Designing a minibinder against a bacterial ferredoxin

A leucine flanked by cysteines sits in a loop of our target, a bacterial (2Fe-2S) ferredoxin. Beside that loop runs a helix of acidic residues and methionines, and a 73-residue minibinder lays its strands across both. The structures and binding effects described here are all predicted, and none is measured.

Target sequence: MKILVTDFDNVVHEVPAEADWPIMEAIRGAGLPIKAECGGCCLCATCHVYVDESWAGRVQAMEDEEEMMLGEAPEVRPGSRLSCQIRMTPELDGLMLSLAPVY

Starting binder: GRVIEEELTFEEVINFAEDLIRRLGPNARVFAAFWPREHGLQINIFIRAPGRLILIVIRGDYRSVLVRLRIKQ

The predicted pose of the binder on its target:
Amino acid sequence: MKILVTDFDNVVHEVPAEADWPIMEAIRGAGLPIKAECGGCCLCATCHVYVDESWAGRVQAMEDEEEMMLGEAPEVRPGSRLSCQIRMTPELDGLMLSLAPVY
Amino acid sequence: GRVIEEELTFEEVINFAEDLIRRLGPNARVFAAFWPREHGLQINIFIRAPGRLILIVIRGDYRSVLVRLRIKQ
């Protein structure tokens, strides 16, 4: 399974992603620049990404902790998510997202 | 969600935290992380208690600390 990650230079990367793992780990494992300061514990907003609009209805719903922590990220948009809070599933094969600004 | 932001001394932050822990009681779960910033430290604290989620963002240095509080019922 794979995801498509657009980096800050608008280059699209095919990133291998394992089922049941956080999307953040796939991005980090591919060597893309994601800070992930808290290691995926939803205690920071440094795994901020933009999920493509066409995929918004297919990713897992945002829980209260994620929504609240996301308020600490810069440039939040309707597609903003914390990538540590999205788990890879077969239904997300081909998921499109881009790296987003962090503090 | 309610947001409150104040500049506090270290002593005021400690007093705030002690009072909050006392009011929330033993059923509150507290999760925290911290990391360095260019000019100091940032500490993020989630407190989950029955019917209440609180995010406390603390950043600053030993001279002054900015505290942002977010509350969701």
């Amino acid at each position: 399974m794979k995801i498509l990650v657009t980096d800050f230079d608008n280059v699209v990367h095919e990133v291998p992603a394992e089922a049941d793992w956080p999307i953040m780990e796939a991005i980090r494992g591919a060597g893309l620049p994601i800070k992930a300061e808290c290691g995926g514990c939803c205690l920071c907003a440094t795994c901020h990404v933009y999920v493509d609009e066409s995929w918004a209805g297919r990713v897992q719903a945002m829980e209260d902790e994620e929504e609240m922590m996301l308020g600490e990220a810069p440039e939040v948009r309707p597609g903003s998510r914390l990538s540590c809070q999205i788990r890879m599933t077969p239904e997300l094969d081909g998921l499109m997202l881009s790296l987003a600004p962090v503090y | 969600g309610r947001v409150i932001e104040e500049e506090l001394t270290f002593e005021e932050v400690i007093n705030f935290a002690e009072d909050l822990i006392r009011r929330l009681g033993p059923n509150a779960r507290v999760f925290a992380a911290f990391w360095p910033r260019e000019h100091g430290l940032q500490i993020n604290i989630f407190i989950r208690a029955p019917g209440r989620l609180i995010l406390i963002v603390i950043r600053g240095d030993y001279r002054s600390v900015l505290v942002r509080l977010r509350i969701k019922q």

Each round makes one or more swaps in the parent sequence, the best binder up to that point, and is judged against it.

Problem. The binder's Phe46, on strand 3, rests against the target's Leu43, Glu65, Met68 and Met69. What happens when F46L shrinks it?

Solution. Computed binding goes up, and F46L enters the parent sequence. The leucine keeps only Leu43 and Glu65 as partners, so the gain may reflect an easier fit than the ring allows.

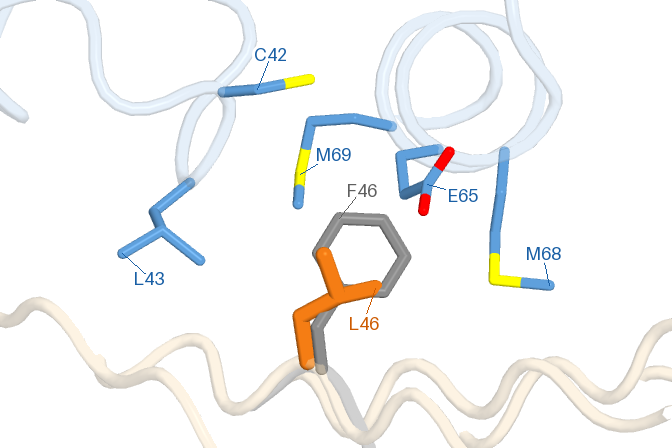
F46L, with the old side chain gray, the new one orange, and target Leu43, Glu65, Met68 and Met69 blue. The close-ups each come from a single predicted structure, whose polar contacts are dashed; the description keeps to bonds found in a majority of the models.

Problem. On strand 4, binder Leu55 lies against target Met68, Met69 and Glu72. How does a positive charge, L55K, fare here?

Solution. It comes out far behind in the prediction, with no reliable placement on the target. Burying a charge against the methionines probably costs more than the nearby glutamate repays.

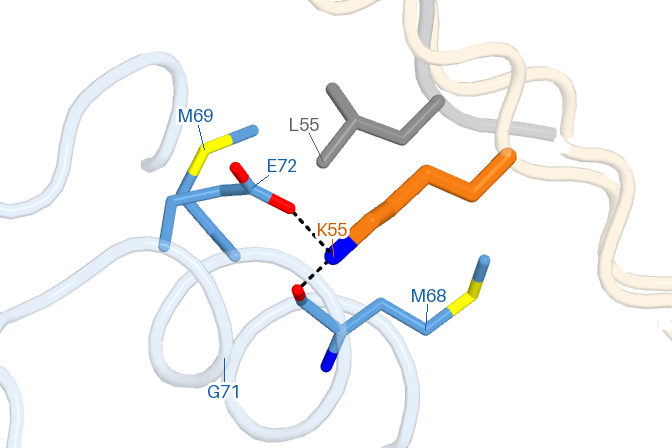
L55K beside target Met68, Met69, Gly71 and Glu72.

Problem. Binder Lys72, on strand 5, forms salt bridges with target Asp64 and Glu67. What does K72H do?

Solution. Computed binding goes down sharply. The histidine leaves the acids and leans on target Met68, presumably because it is shorter and mostly uncharged.

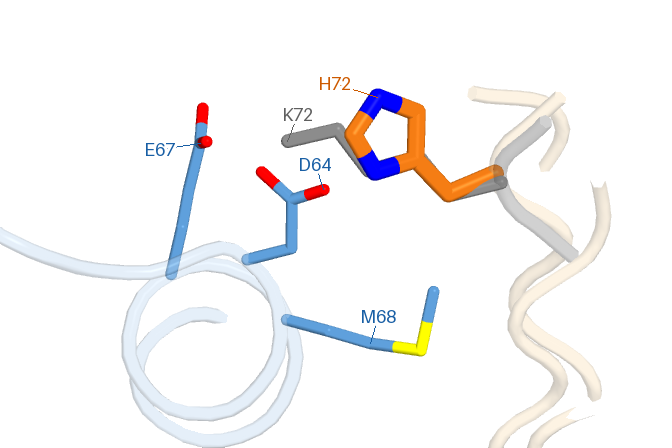
K72H with target Asp64, Glu67 and Met68.

Problem. Also on strand 5, binder Arg70 lies along target Met68, hydrogen-bonds to the Gly71 backbone and pairs with Glu72. How does the nonpolar R70L compare?

Solution. By the model, it is less likely to bind. Leucine only grazes Met68 and Glu72, and the missing polar bonds are the likely cost.

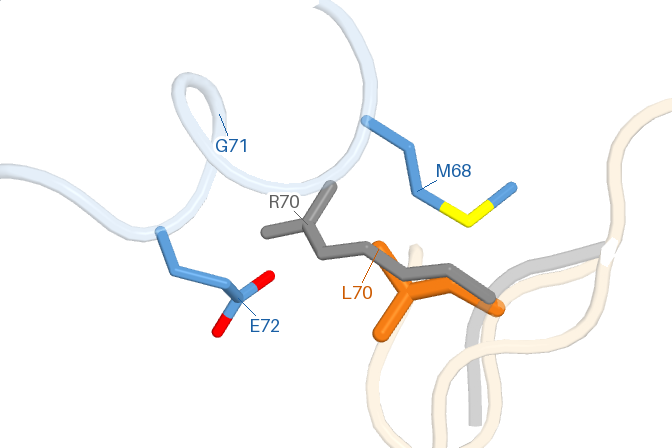
R70L near target Met68, Gly71 and Glu72.

Problem. Binder Asn44, on strand 3, hydrogen-bonds to the backbone of target Leu43, while binder Lys72 pairs with target Asp64 and Glu67. What if N44D/K72E makes both acidic?

Solution. The pair comes out far behind in the prediction, and no convincing complex forms. Aspartate lacks the amide's hydrogen-bond donor, and glutamate would face like charges, so either could be responsible.

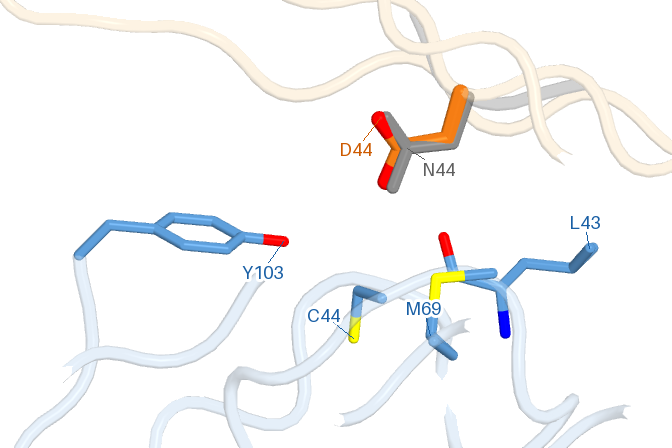
N44D, laid onto the parent's pose, with target Leu43, Cys44, Met69 and Tyr103.

Problem. N44K/V57I changes that same asparagine at target Leu43, along with binder Val57, which touches target Glu72 from strand 4. Which way does the prediction move?

Solution. Computed binding goes down steeply, and the binder's position becomes uncertain. Losing the backbone hydrogen bond is a plausible cause, though this round cannot separate the swaps.

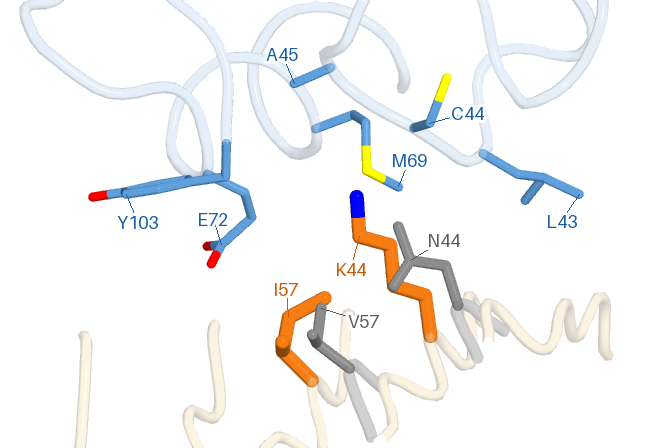
N44K/V57I among target Leu43, Cys44, Met69 and Glu72.

Problem. Binder Gln42, on strand 3, touches target Tyr103. What comes of the branched, nonpolar Q42I?

Solution. It comes out behind in the prediction. Isoleucine holds no lasting contact with the target, perhaps because it lacks glutamine's reach.

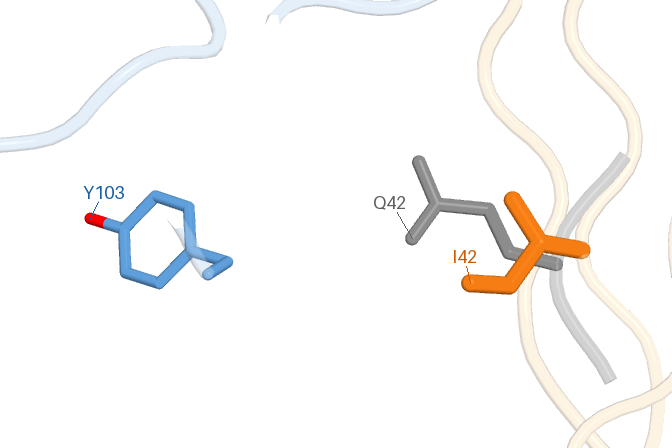
Q42I and target Tyr103.

Problem. Binder Val57 meets target Glu72, and binder Lys72 bridges target Asp64 and Glu67. How does the conservative pair V57I/K72R do?

Solution. The model finds it less likely to bind. Isoleucine still touches Glu72, while arginine keeps Glu67 but trades Asp64 for target Met68. Elsewhere, binder Trp35 gains a hydrogen bond to target Glu37, and binder Leu46 leaves target Leu43. Neither swap can be blamed alone.

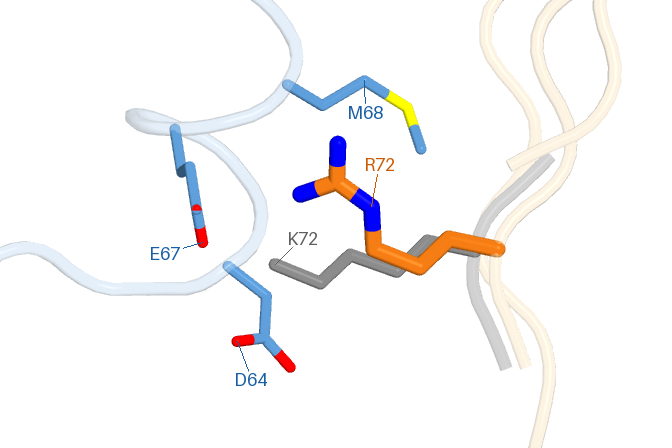
K72R with target Asp64, Glu67 and Met68.

Problem. Binder Leu53, on strand 4, sits against target Asp64, Glu65 and Met68, and binder Arg70 bonds to target Gly71 and Glu72. What do the aromatic rings of L53Y/R70Y bring?

Solution. Computed binding goes far down, with no dependable pose. Crowding against the helix or loss of the arginine's bonds could each explain it.

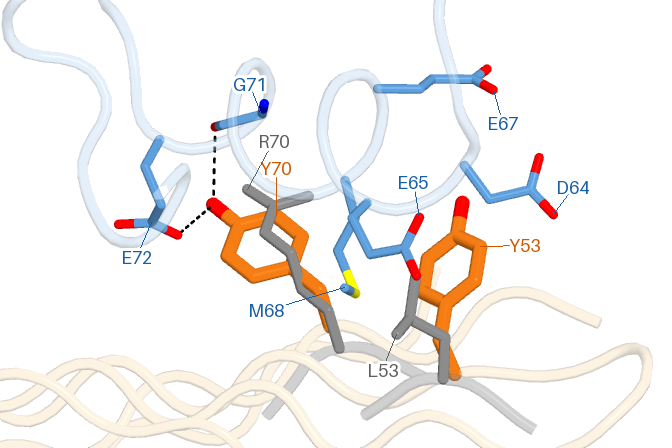
L53Y/R70Y along target Asp64, Glu65, Met68, Gly71 and Glu72.

Problem. Suppose binder Arg70, with its hold on target Met68, Gly71 and Glu72, changes alone. What does R70P do?

Solution. It is much less likely to bind, by the model, which settles on no clear arrangement. Proline removes the arginine's bonds and, lacking a backbone NH, probably disturbs the strand too.

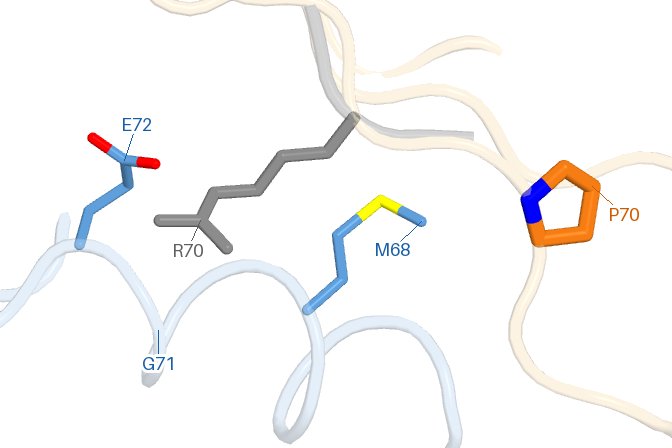
R70P, laid onto the parent's pose, with target Met68, Gly71 and Glu72.

Problem. Binder Arg37 reaches from a loop to target Tyr103, while binder Arg70 engages target Gly71 and Glu72. Where does R37H/R70W land?

Solution. It lands far behind in the prediction, without a trustworthy pose. Earlier rounds make the loss of Arg70 a suspect, but the loop swap may contribute.

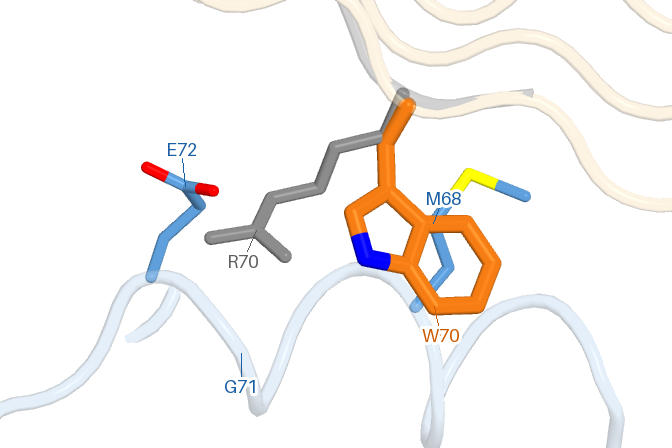
R70W beside target Met68, Gly71 and Glu72.

Problem. On strand 2, binder Phe31 makes a nonpolar contact with target Leu43. What happens when F31K puts a charge there?

Solution. Computed binding goes up, and F31K joins the parent sequence. Lysine still touches Leu43, and adds a hydrogen bond to the target's Cys41 backbone and a salt bridge to its Glu65. Binder Arg48 also pairs with target Asp64. These gains apparently outweigh the packing that binder Arg37, Leu46 and Lys72 lose against target Tyr103, Leu43 and Asp64, respectively.

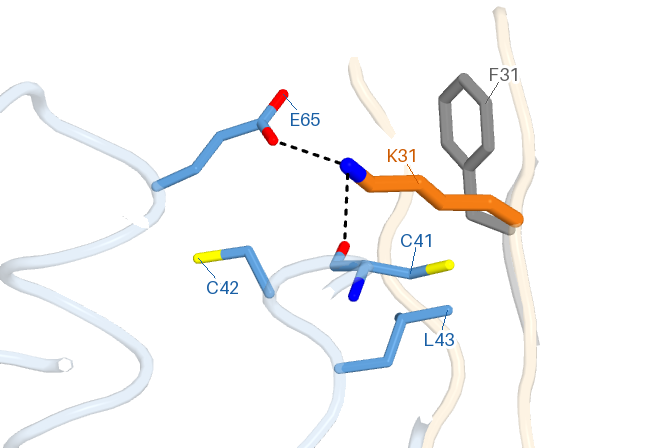
F31K with target Cys41, Cys42, Leu43 and Glu65.

Problem. Binder Val13, in helix 1, has no regular target contact, and binder Ile54, on strand 4, only brushes target Met68. What should we expect of V13A/I54F?

Solution. The pair comes out far ahead in the prediction, and both swaps enter the parent sequence. Alanine has no regular contact either, and phenylalanine still just brushes Met68, so the contacts do not explain the gain. One or both swaps may improve the binder's own packing.

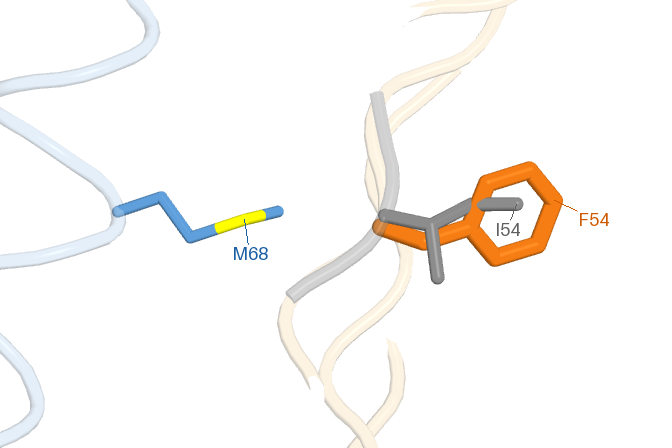
I54F near target Met68.

Problem. Binder Val57 offers target Glu72 a small side chain. How does the larger V57Y fare?

Solution. Computed binding goes down a long way. Tyrosine still touches Glu72, binder Arg37 gains a salt bridge to target Glu37, and binder Lys72 returns to target Asp64. These contacts do not account for the drop, though the ring may crowd its neighbours.

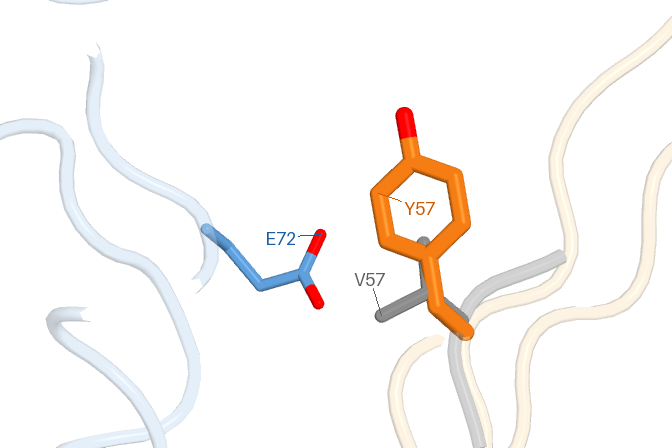
V57Y and target Glu72.

Problem. Binder Ala33, on strand 2, touches target Leu43, and binder Arg68, on strand 5, forms a salt bridge with target Glu72. What follows from A33L/R68K?

Solution. By the model, it is far less likely to bind. Lysine preserves the salt bridge, and leucine reaches target Cys38 as well as Leu43, but binder Trp35 moves from target Glu37 and Cys44 to Tyr103. The leucine may displace the tryptophan, although neither swap is tested alone.

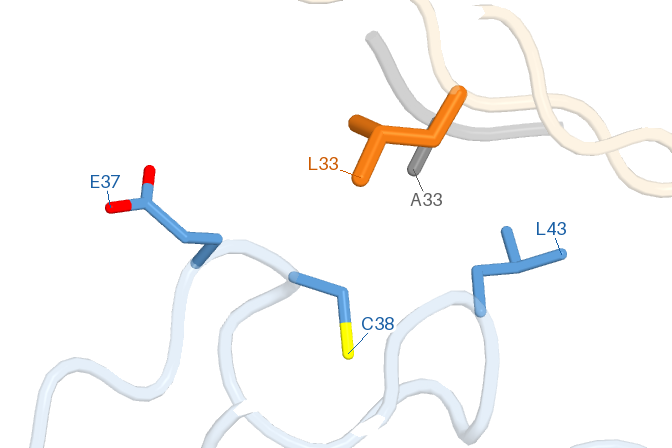
A33L among target Glu37, Cys38 and Leu43.

Problem. Binder Lys31 touches target Leu43 and bonds to Cys41 and Glu65. What if K31L sets leucine against leucine?

Solution. It comes out behind in the prediction. The Leu43 contact survives, but the polar bonds vanish, and binder Arg48 loses its bridge to target Asp64. Despite gains elsewhere, including binder Leu46 returning to Leu43, this position seems to prefer lysine's charged tip to either nonpolar side chain tried.

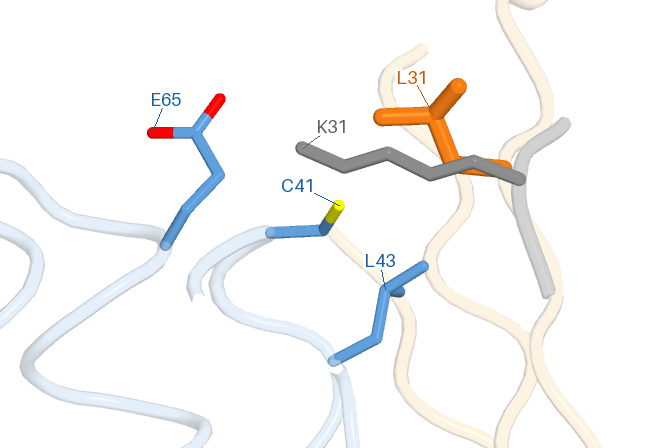
K31L with target Cys41, Leu43 and Glu65.

Problem. Binder Arg68 lies against target Glu72 and pairs with its charge. How does R68Y compare?

Solution. Computed binding goes down. Tyrosine hydrogen-bonds to Glu72, probably a poorer substitute for the salt bridge. Binder Val57 also loses Glu72, and binder Arg70 shifts its backbone hydrogen bond from target Gly71 to Met68.

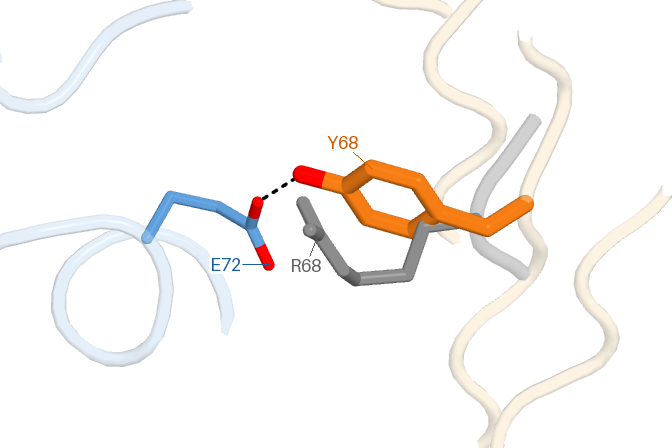
R68Y beside target Glu72.

Problem. Binder Arg70 touches target Met68 and bonds to Gly71 and Glu72. What does reversing its charge with R70E do?

Solution. The variant is less likely to bind, by the model. The new glutamate sits near target Glu72, where repulsion presumably replaces attraction, and binder Arg68 no longer lies against that residue.

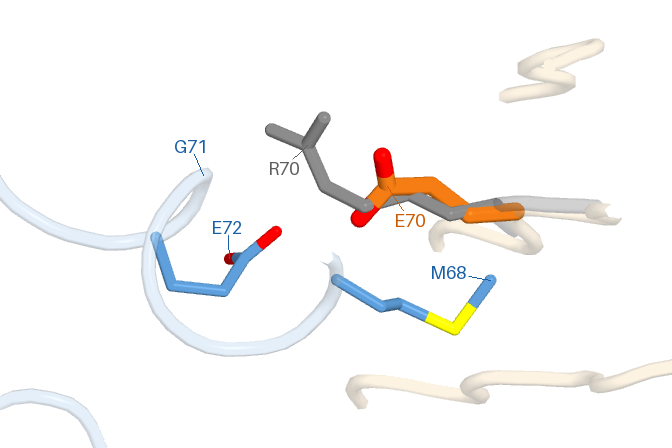
R70E near target Met68, Gly71 and Glu72.

Problem. Binder Asn44 hydrogen-bonds to the backbone of target Leu43. What does N44K do on its own?

Solution. It comes out far behind in the prediction. Lysine loses that bond and merely skims target Leu43, Cys44, Ala45 and Met69, and new contacts from binder Trp35, Arg37 and Lys72 do not compensate. A short, neutral amide appears to suit this backbone, consistent with the earlier paired swaps here.

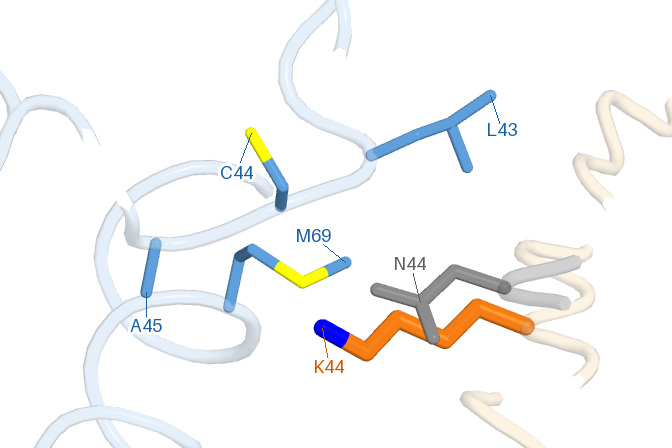
N44K with target Leu43, Cys44, Ala45 and Met69.

The best design overall carries V13A/F31K/F46L/I54F. It comes out far ahead of the start in the prediction, and its interface is modelled with confidence.

Final binder: GRVIEEELTFEEAINFAEDLIRRLGPNARVKAAFWPREHGLQINILIRAPGRLFLIVIRGDYRSVLVRLRIKQ

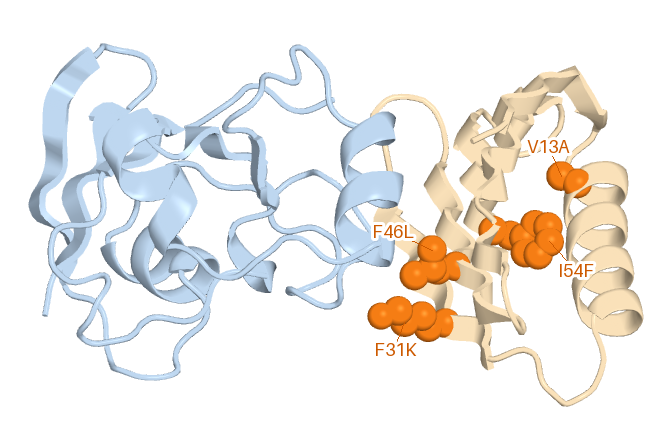
The final complex, with the target pale blue, the binder pale orange, and side chains that differ from the start as orange spheres.

So what does this target want? Around its Leu43 loop, the predictions favor a binder that touches the leucine while bonding to the backbone nearby. The binder's Asn44 supplies a short amide, and its Lys31 supplies a long chain whose charged tip also reaches target Glu65. Binder Trp35 covers more of the loop, and a small residue at position 33 probably leaves it room.

Along the target's helix, the predictions favor moderate nonpolar side chains bordered by positive charges. The binder's Leu46, Leu53, Leu55 and Val57 cover the methionines and adjoining acids, while its Arg48, Arg68, Arg70 and Lys72 form the salt bridges. Binder Ala13 and Phe54 are favored as a pair, for reasons the interface does not reveal.

In the binder, the predictions argue against lysine at position 55 or 44, a bulky ring at 57, isoleucine in place of Gln42, proline at 70, and giving up the positive charge at 31, 68, 70 or 72.